# Reading a Binder Interface: WfgD from Thermus

The target is the UDP-Glc:alpha-D-GlcNAc-diphosphoundecaprenol beta-1,3-glucosyltransferase WfgD from Thermus, shown here as a sequence that may be one domain of it.

Target sequence: MGPTLSVVIPTRNRPHLLRGALLSLLRQTYPAFEAVVAEDGDGEGLGVVEALGDPRLKGVWSGGRGQVAARLRALEVAQGDLVLFLDDDDLLLDPAYLYRVARALKGGAGVAYSGGLFLTPSRDIPYEPGPLGPWLLKDNRILASGTALSRKALHDLGGLDPQMGHYWDWDLWLRAYRAGLPFRYLPGPNVGVRVHGENQSYGANLEERRRDLEALMAKHGLAGIALKDHLQLALTGL

Starting binder, a minibinder of 82 residues: MSLEELKEKALDVVVKTYRMLRKEQGLGEDEALEIAISIAREIMRAGGDPTMARVFLYSIKSEEDVSEEDKEVKEEMRKRLR

The predicted pose of the binder on its target:
């Protein structure tokens, strides 16, 4: 029997997108998972969980305090050996992906991650960050969706830091890297990132993202990092 | 795409999934067939959303395209999808 996975999914007022993310999990060939959906909005996400009716899907209320707090709430109830992060607007593409994550992290330590496709209205754009390198200190190349580590390792690293805001994920990867955990790149594409012609938050979130980036740099002793996102990295070829 | 086209494409994904389950995960024939068929049903459920249908027809990367050698398995799966 391989390790069990807890897939952690924050959701707020996006039931149609959440349904897609959950369907992508239900087609996975690896049966030993639970999905913990943290409802941070009006309850529509819990309605999707209930309507799908699969006993591996679980819903919890998270209190409306933002996506990092929602993930923390899901982690409180997660019981799997491994944790895998999945945003409610992202998809797992390859049906064997969870199996390959479980295989890559058999024996405990490490961070497994992959690349994917940006699914735009006009075309799919490949995103392949590749094996871990010094770039982690300069670029947030690891997609949070599809990335997994053991629940024990996450606990030992101190969990998620809500003060990192938009960079809760990069902060975690930096702490794992400094702790010496191996990073295992699973060649893709394994993650589908859905893009509508305007992802929410571009202009409206720029100041908040800049402040969060400054906080990340201060925490980790980094400097000279420009604000950019994964789609920009994909379009420029990494 | 038509329902018939979606069904045929879903069968190809199912055959590839079955091979992976047998070869990489070591499952027995009946268990692998059951899992592969359940995945086909999820593909059919997604057929009303073109983005999801396209995504769910994404092939398992480690498996070769469906060939004549897969014919008996594919036909058994077709029967079960009814």
């Amino acid at each position: 029997m391989g390790p069990t996975l807890s897939v952690v999914i924050p959701t707020r007022n996006r039931p149609h997108l959440l349904r897609g993310a959950l369907l992508s999990l239900l087609r996975q060939t690896y049966p030993a998972f639970e999905a913990v959906v943290a409802e941070d909005g009006d309850g529509e996400g819990l309605g999707v969980v209930e309507a799908l009716g699969d006993p591996r899907l679980k819903g919890v209320w998270s209190g409306g305090r933002g996506q990092v707090a929602a993930r923390l709430r899901a982690l409180e109830v997660a019981q799997g050996d491994l944790v895998l992060f999945l945003d409610d607007d992202d998809l797992l593409l390859d049906p064997a992906y969870l199996y390959r994550v479980a295989r890559a992290l058999k024996g405990g330590a490490g961070v497994a991650y992959s690349g994917g496709l940006f699914l735009t209205p006009s075309r799919d754009i490949p995103y392949e960050p590749g094996p871990l390198g010094p770039w982690l200190l300069k670029d947030n190349r690891i997609l949070a969706s599809g990335t997994a580590l053991s629940r024990k390792a996450l606990h030992d690293l101190g969990g998620l830091d809500p003060q990192m805001g938009h960079y809760w994920d990069w902060d975690l990867w930096l702490r794992a890297y400094r702790a010496g955990l191996p990073f295992r790149y699973l060649p893709g594409p394994n993650v589908g990132v859905r893009v509508h012609g305007e992802n929410q938050s571009y202009g409206a979130n720029l100041e908040e993202r800049r402040r969060d980036l400054e906080a990340l740099m201060a925490k980790h002793g980094l400097a000279g990092i420009a604000l950019k996102d994964h789609l920009q990295l994909a379009l420029t070829g990494l | 795409m038509s329902l018939e086209e979606l069904k045929e494409k879903a069968l190809d994904v199912v055959v590839k999934t079955y091979r992976m389950l047998r070869k990489e995960q070591g499952l027995g024939e009946d268990e692998a067939l059951e899992i592969a068929i359940s995945i086909a049903r999820e593909i059919m459920r997604a057929g009303g959303d073109p983005t999801m249908a396209r995504v769910f027809l994404y092939s398992i990367k480690s498996e070769e395209d469906v060939s004549e050698e897969d014919k008996e398995v594919k036909e058994e799966m077709r029967k079960r999808l009814r």

Every structure and every binding outcome below comes from a structure prediction model; none is a laboratory measurement.

## Round 1: M52L

Residue 52 lies in the binder's helix 3. What happens when its flexible, sulfur-containing Met becomes a branched, purely hydrocarbon Leu?

Result: The substitution is predicted to boost binding strongly, and the new design becomes the running best. The starting design gives no pose clear enough to read, so the old Met contacts are unknown. In the new model, Leu52 rests against the target's Gly20, Leu23 and Leu91. A plausible reason is that a compact, apolar side chain suits this largely apolar patch.

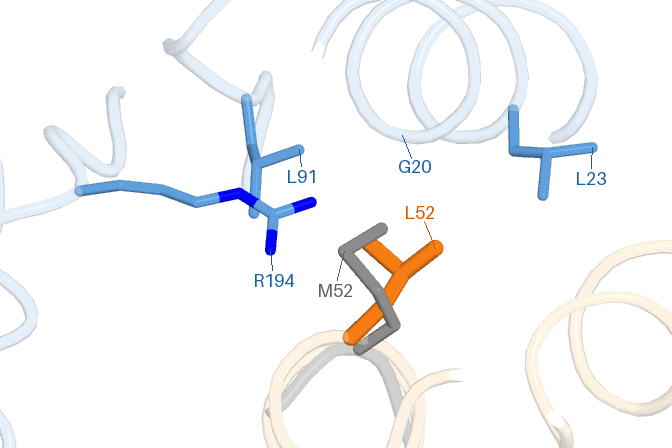
Close-up of M52L, with the old side chain in gray, the new one in orange and the target's Gly20, Leu23, Leu91 and Arg194 in blue. These views use one predicted model apiece and draw its polar contacts as dashes; only those that persist from model to model count as bonds in the text.

## Round 2: L52G and S59Y

Two substitutions arrive together: L52G strips the side chain from helix 3, and S59Y puts a large aromatic ring in a loop. Does the pair help?

Result: The pair underperforms the running best in silico by a wide margin, and is dropped. Before the change, Leu52 lies against the target's Gly20, Leu23 and Leu91, while Ser59 hydrogen-bonds to Arg27 and to the backbone of Leu93, which it also touches. Afterwards no reliable pose remains. Gly has no side chain to fill the apolar patch, which may contribute, but the pair cannot be separated.

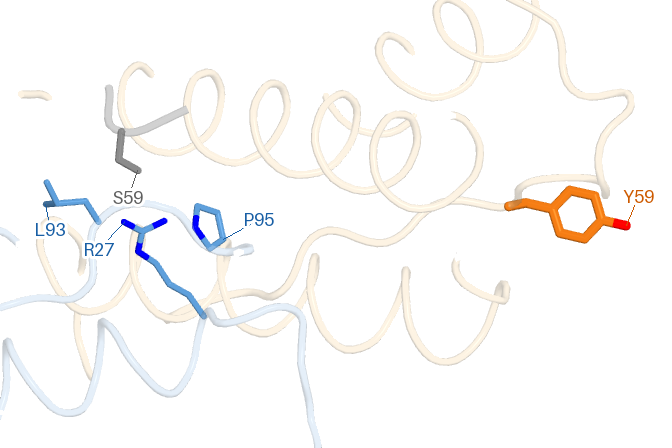
Close-up of S59Y, the variant laid onto the earlier design's pose, with the target's Arg27, Leu93 and Pro95.

## Round 3: L21F and R54Y

In helix 1, L21F swaps an aliphatic side chain for an aromatic one; in helix 3, R54Y replaces a positive charge with a neutral ring. Can the interface take both?

Result: Binding is predicted to diminish greatly, so the running best stands. There, Leu21 sits against the target's Thr29 and Arg54 forms a salt bridge with Asp124. The double variant has no dependable pose. Tyr cannot replace Arg's positive charge opposite Asp124, a likely cost, though L21F may share the blame.

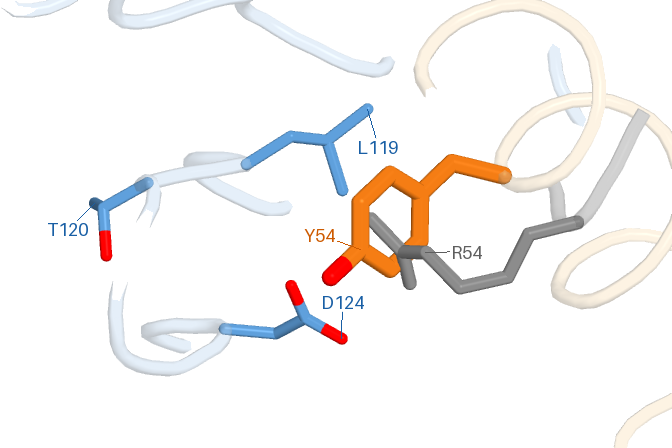
Close-up of R54Y, with the target's Leu119, Thr120 and Asp124.

## Round 4: T17F and V55L

T17F places a bulky ring in helix 1, and V55L makes an apolar side chain in helix 3 slightly larger. Is more apolar volume useful here?

Result: The double variant falls far below the running best in the predictions and is set aside. In the running best, Thr17 only grazes the target's Thr29 and Pro95, whereas Val55 is in firm contact with Leu93 and Leu119. No trustworthy pose survives the change. Both new side chains are larger, so crowding is one possible reason, but neither substitution is tested alone.

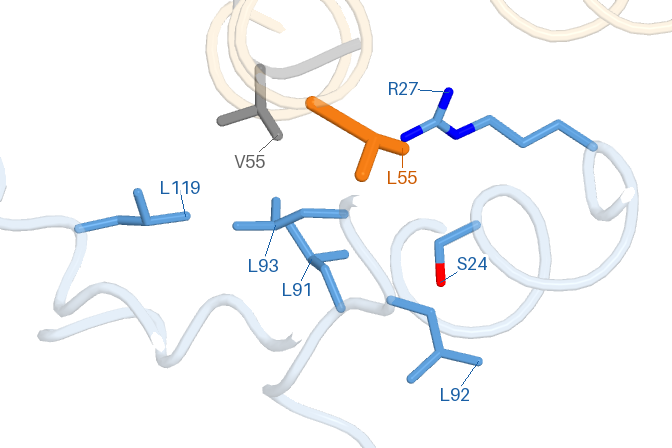
Close-up of V55L, with the target's Ser24, Arg27, Leu91, Leu92, Leu93 and Leu119.

## Round 5: L21M and F56W

L21M exchanges one apolar side chain for another in helix 1, while F56W trades an aromatic ring for a larger one in helix 3. Will such conservative chemistry be tolerated?

Result: It is not; the pair is predicted to diminish binding sharply, and the running best is kept. Leu21 had been touching the target's Thr29, and Phe56 had been lying against Leu23, Ser24 and Arg27. The variant's pose is too uncertain to show what replaces them. Trp's extra size may be hard to fit, but the result belongs to the pair.

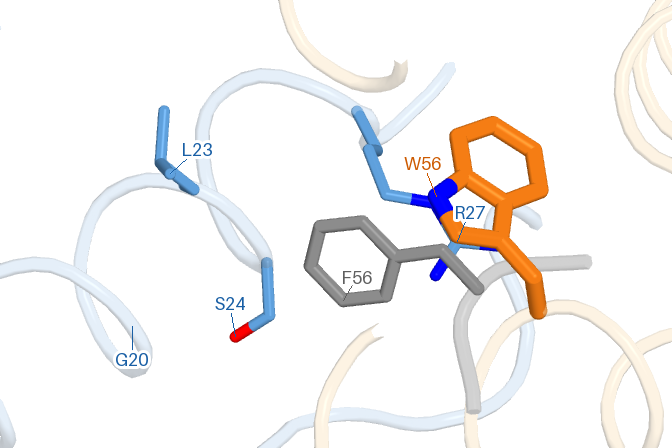
Close-up of F56W, with the target's Gly20, Leu23, Ser24 and Arg27.

## Round 6: E42I and V55A

E42I turns a charged residue of helix 2 into an apolar one, and V55A trims a side chain in helix 3. What does the combination do?

Result: It outperforms the running best in silico by a large margin and takes its place. Glu42 touches the target's Leu26 and Arg27; Ile42 keeps both and adds Leu23. Ala55 has only light contact with Arg27, Leu91, Leu93 and Leu119, where Val55 had leaned on Leu93 and Leu119.

Elsewhere, the binder's Glu24 gains a salt bridge with Arg100, Thr51 meets Leu119, and Arg54 hydrogen-bonds to the backbone of Thr120. Leu52 lets go of Leu23, and Ser59 loses its hydrogen bonds to Arg27 and the Leu93 backbone. An apolar Ile plausibly suits the two leucines better than a charged Glu, although V55A may also contribute.

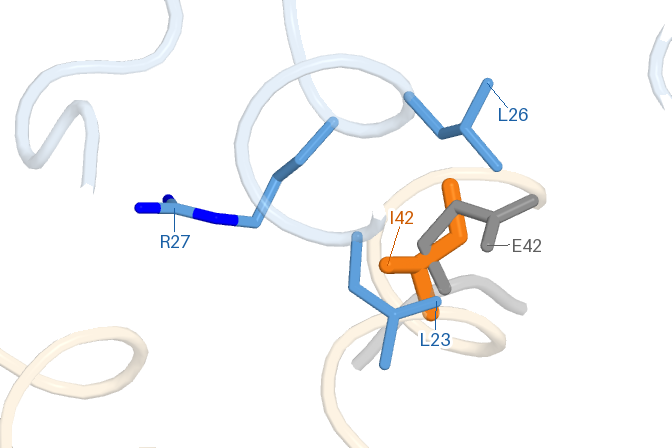
Close-up of E42I, with the target's Leu23, Leu26 and Arg27.

## Round 7: Q25F and I39V

Q25F replaces a polar side chain in helix 1 with an aromatic one; I39V shortens a branched apolar side chain in helix 2. Does the pair improve on the running best?

Result: No, it is predicted to diminish binding by a large amount, and is not carried forward. Gln25 had hydrogen-bonded to the target's Thr29 and rested on Tyr99, while Ile39 had covered Arg27. The variant gives no clear pose. Phe cannot make Gln's side-chain hydrogen bond, which may matter, but this round cannot assign the loss.

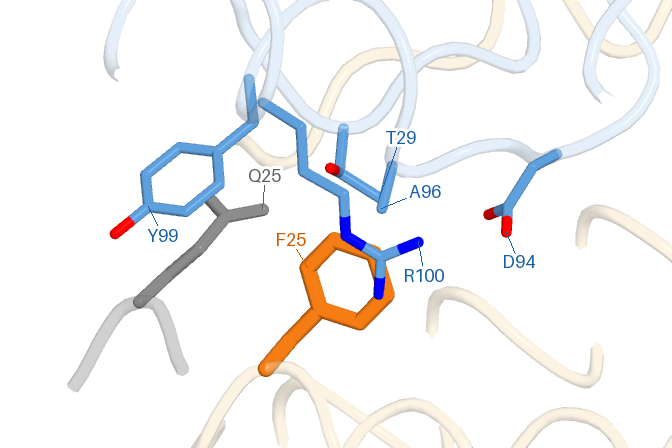
Close-up of Q25F, the variant laid onto the earlier design's pose, with the target's Thr29, Asp94, Ala96, Tyr99 and Arg100.

## Round 8: Q25F and R45M

Here Q25F in helix 1 comes with R45M, which removes a positive charge from helix 2. How does this pair fare?

Result: Predicted binding is about unchanged, so the running best stays. Phe25 gives up the hydrogen bond to Thr29 but lies against the target's Ala96, Tyr99 and Arg103. Met45 keeps its backbone hydrogen bond to Arg19 and its contact with Leu23, without Arg45's like charge near Arg19. The binder's Ile35 gains Thr29, while Met20 loses it and Glu24 loses a backbone hydrogen bond to Tyr99. These gains and losses may roughly cancel.

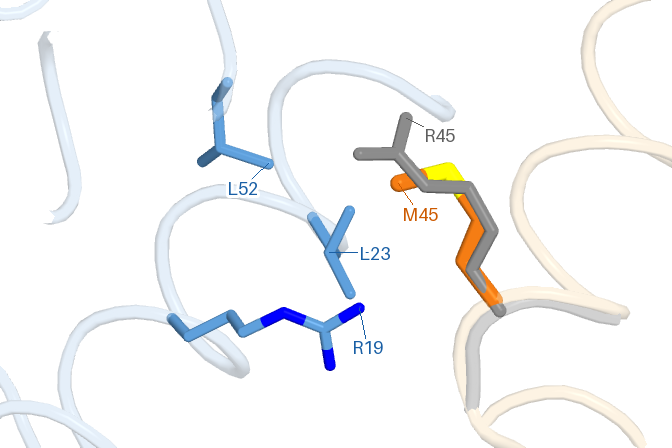
Close-up of R45M, with the target's Arg19, Leu23 and Leu52.

## Round 9: M20E and R45M

M20E introduces a negative charge in helix 1, again alongside R45M in helix 2. Does the added charge help or hurt?

Result: Neither, to any clear degree; the pair performs about level with the running best, which is retained. Met20 had touched the target's Thr29 and Ala96, whereas Glu20 sits near the like-charged Asp94. The binder's Glu24 also loses its salt bridge with Arg100. Met45 preserves the backbone hydrogen bond to Arg19 and the contact with Leu23. The contacts do not show what offsets the losses.

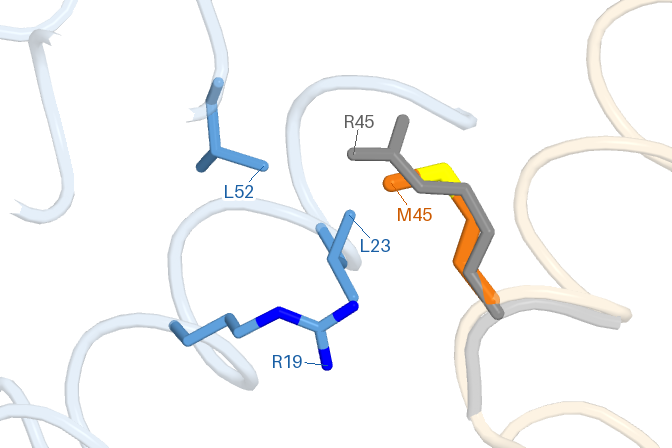
Close-up of R45M, with the target's Arg19, Leu23 and Leu52.

## Round 10: L52F

At position 52 in helix 3, L52F offers a larger, aromatic side chain. Is bigger better?

Result: The substitution underperforms badly in silico, and Leu52 remains. Leu52 contacts the target's Gly20 and Leu91; Phe52 keeps Leu91, loses Gly20 and reaches Leu23 and Ser24. The binder's Ala55 gains Leu119, but Phe56 loses Leu23. With no other substitution present, the drop belongs to L52F, and the ring's bulk is a likely cause.

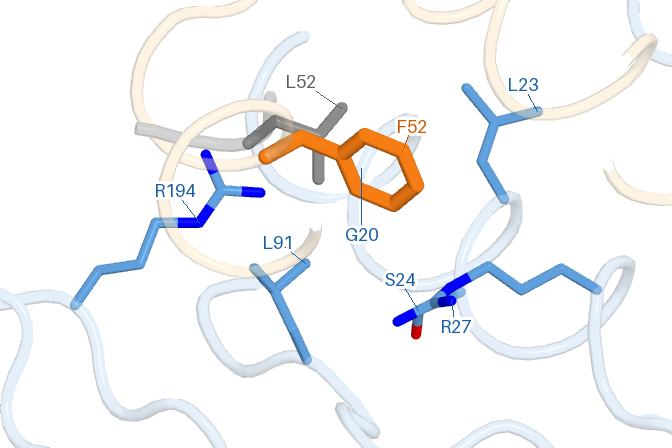
Close-up of L52F, with the target's Gly20, Leu23, Ser24, Arg27, Leu91 and Arg194.

## Round 11: Q25F

Q25F now stands alone in helix 1. What does the aromatic ring do without a partner?

Result: It is predicted to diminish binding greatly, leaving the running best in place. Gln25's hydrogen bond to Thr29 and contact with Tyr99 both vanish, and Phe25 finds no lasting contact with the target. Met20 also loses Thr29, and Glu24 its backbone hydrogen bond to Tyr99. The lost hydrogen bond cannot be the whole reason, because it is also missing beside R45M in round 8. Why that partner matters is not clear from the contacts.

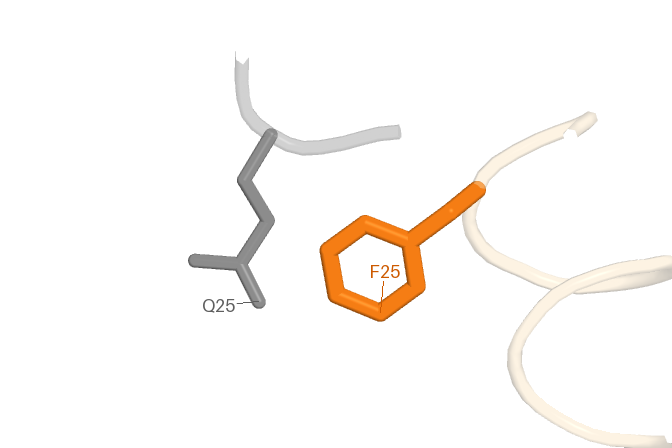
Close-up of Q25F, the old binder laid onto the new pose; no target residue is close enough to be drawn.

## Round 12: I39V

I39V, alone this time, removes one carbon from an apolar side chain in helix 2. Is the difference noticeable?

Result: Hardly; predicted binding stays about the same, and the running best is unchanged. Val39 still covers the target's Arg27, as Ile39 does, and the binder's Ile35 gains contact with Thr29. The two side chains are alike in shape and polarity, which probably explains the tolerance.

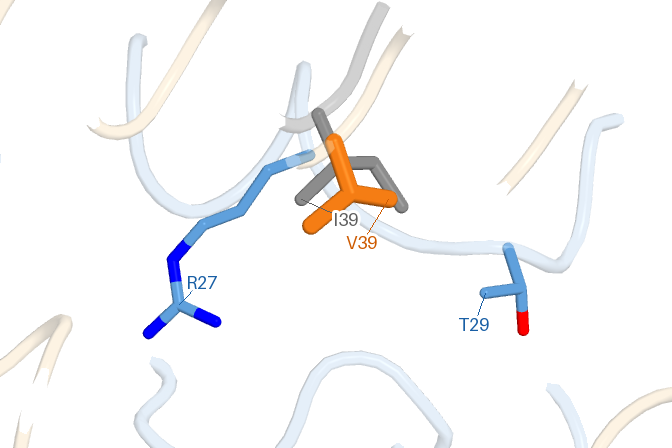
Close-up of I39V, with the target's Arg27 and Thr29.

## Round 13: Q25F and L27V

Q25F in helix 1 is joined by L27V, a small apolar trim in the following loop. Does this partner change the picture?

Result: The pair underperforms the running best by a wide margin in silico and is discarded. Gln25's contacts with the target's Thr29 and Tyr99 cannot be traced into a reliable new pose. Leu27 had no steady contact to lose. Q25F is therefore the likelier source of trouble, consistent with its drop when tested alone.

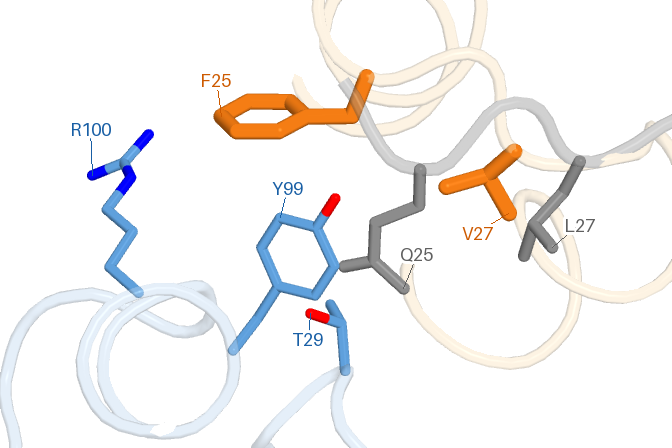
Close-up of Q25F and L27V, the variant laid onto the earlier design's pose, with the target's Thr29, Tyr99 and Arg100.

## Round 14: M20T and L52D

M20T makes a helix 1 side chain smaller and more polar, while L52D puts a negative charge in helix 3. Can new polar contacts pay for lost apolar ones?

Result: Apparently not: binding is predicted to diminish strongly, and the running best holds. Met20's contacts with Thr29 and Ala96 give way to a faint touch on Ala96 and Arg100. Asp52 leaves Gly20 and Leu91 but gains a salt bridge with the target's Arg194. The binder's Arg45 also loses Leu23. A charge is probably a poor substitute for Leu beside Leu91, though M20T may add to the damage.

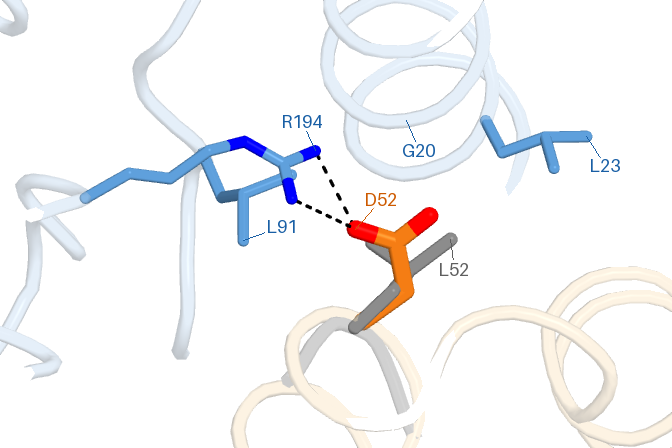
Close-up of L52D, with the target's Gly20, Leu23, Leu91 and Arg194.

## Round 15: R45M

R45M, on its own, removes a positive charge from helix 2. Does easing repulsion near the target's Arg19 pay off?

Result: There is no clear gain or loss; the variant ranks about level with the running best, which stays. Arg45 and Met45 both make the backbone hydrogen bond to Arg19 and touch Leu23. Only the nearby like charge disappears. The shared contacts probably matter more than that charge.

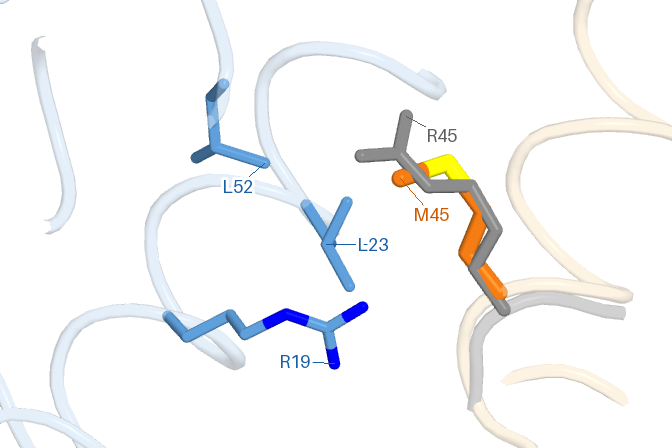
Close-up of R45M, with the target's Arg19, Leu23 and Leu52.

## Round 16: M20E and I39V

M20E in helix 1 is combined with I39V in helix 2. Does the interface absorb both?

Result: It does not; the predicted loss is large, and neither substitution is kept. Met20 leaves the target's Thr29 and Ala96, and residue 39 leaves Arg27, with no steady replacements. Glu24 loses its backbone hydrogen bond to Tyr99 and its salt bridge with Arg100, and Gln25 loses its hydrogen bond to Thr29. Since I39V alone is neutral, suspicion falls on M20E or on the combination.

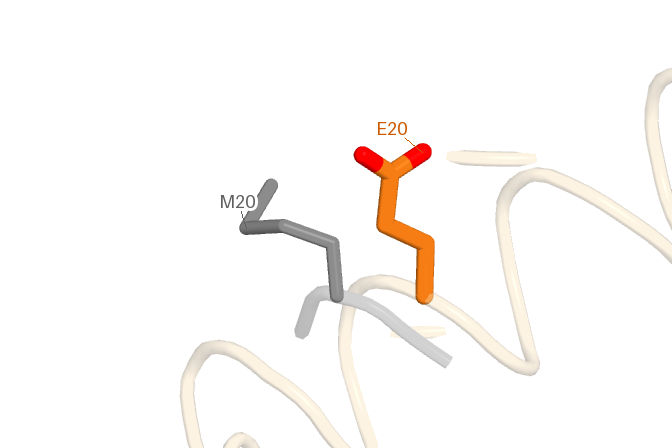
Close-up of M20E, the old binder laid onto the new pose; no target residue is close enough to be drawn.

## Round 17: M20E and Q25F

Both substitutions alter helix 1: M20E adds a charge, and Q25F adds a ring. What becomes of that helix's contacts?

Result: The double variant is predicted to bind far less well than the running best, which remains. Met20's contacts with the target's Thr29 and Ala96, and Gln25's with Thr29 and Tyr99, have no readable successors because the pose is unreliable. Q25F already does poorly alone, so the extra effect of M20E cannot be judged here.

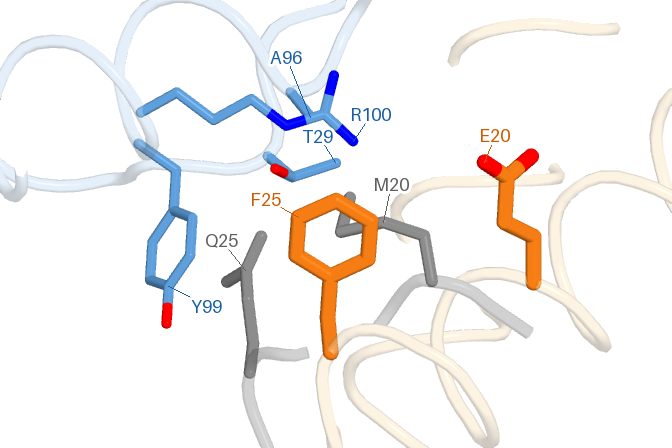
Close-up of M20E and Q25F, the variant laid onto the earlier design's pose, with the target's Thr29, Ala96, Tyr99 and Arg100.

## Round 18: M20E

M20E is tried by itself in helix 1. Can Glu replace Met here?

Result: Not according to the model, which predicts a large loss, so the running best is retained. Glu20 keeps no steady contact in place of Thr29 and Ala96. The binder's Glu24 loses its salt bridge with Arg100, and Arg45 loses Leu23. Swapping an apolar side chain for a charged one is the likely trigger, yet M20E beside R45M holds level, and there Met45 still touches Leu23.

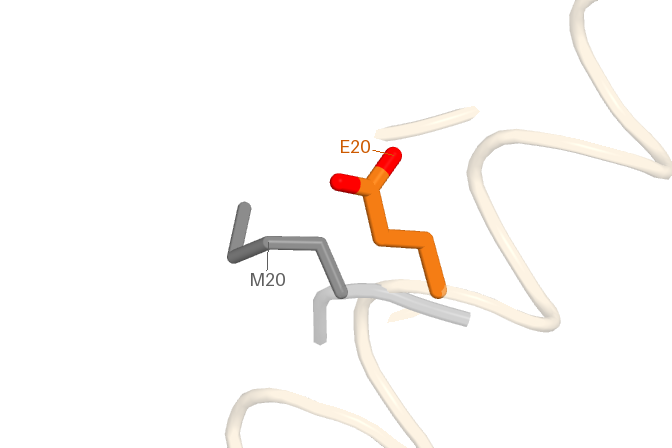
Close-up of M20E, the old binder laid onto the new pose; no target residue is close enough to be drawn.

## The overall best

The best design is the one from round 6, carrying M52L, E42I and V55A. It is predicted to bind far better than the starting design.

Final binder sequence: MSLEELKEKALDVVVKTYRMLRKEQGLGEDEALEIAISIARIIMRAGGDPTLARAFLYSIKSEEDVSEEDKEVKEEMRKRLR

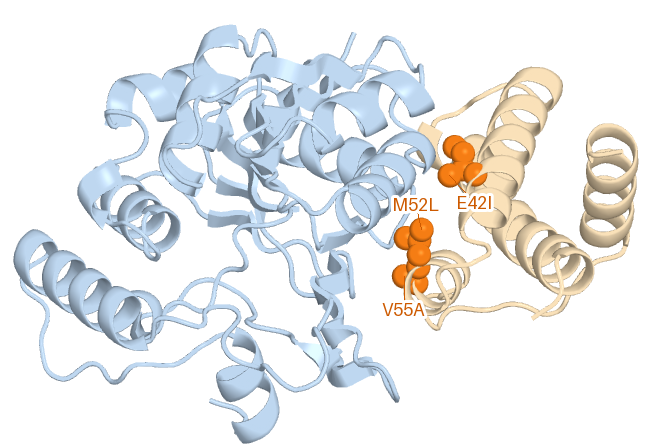
The whole final complex, with the target in pale blue, the binder in pale orange and the side chains that differ from the start as orange spheres.

## What this target wants from a binder

The predictions favor a medium-sized aliphatic side chain at position 52, against the target's Gly20 and Leu91. Leu does best; Phe alone is costly, and Gly and Asp do badly in pairs. At position 42, an apolar Ile facing Leu23, Leu26 and Arg27 looks favorable, and a small Ala at 55 accompanies it, but their shares of the gain are unknown.

In helix 1, Met20 and Gln25 are worth keeping. Glu at 20 and Phe at 25 are costly alone, though each is tolerated beside R45M for reasons that remain unclear. Position 45 accepts Arg or Met, and position 39 accepts Ile or Val, at least as single changes.

Charge pairing appears useful at the rim: the binder's Glu24 with Arg100, Asp49 with Arg194, and Arg54 with Asp124. Leu21 on Thr29 and Phe56 on Leu23, Ser24 and Arg27 are sensible to preserve, although their replacements are tested only in pairs. Above all, avoid oversized or charged side chains at position 52, and do not expect one new salt bridge to repay lost apolar contact.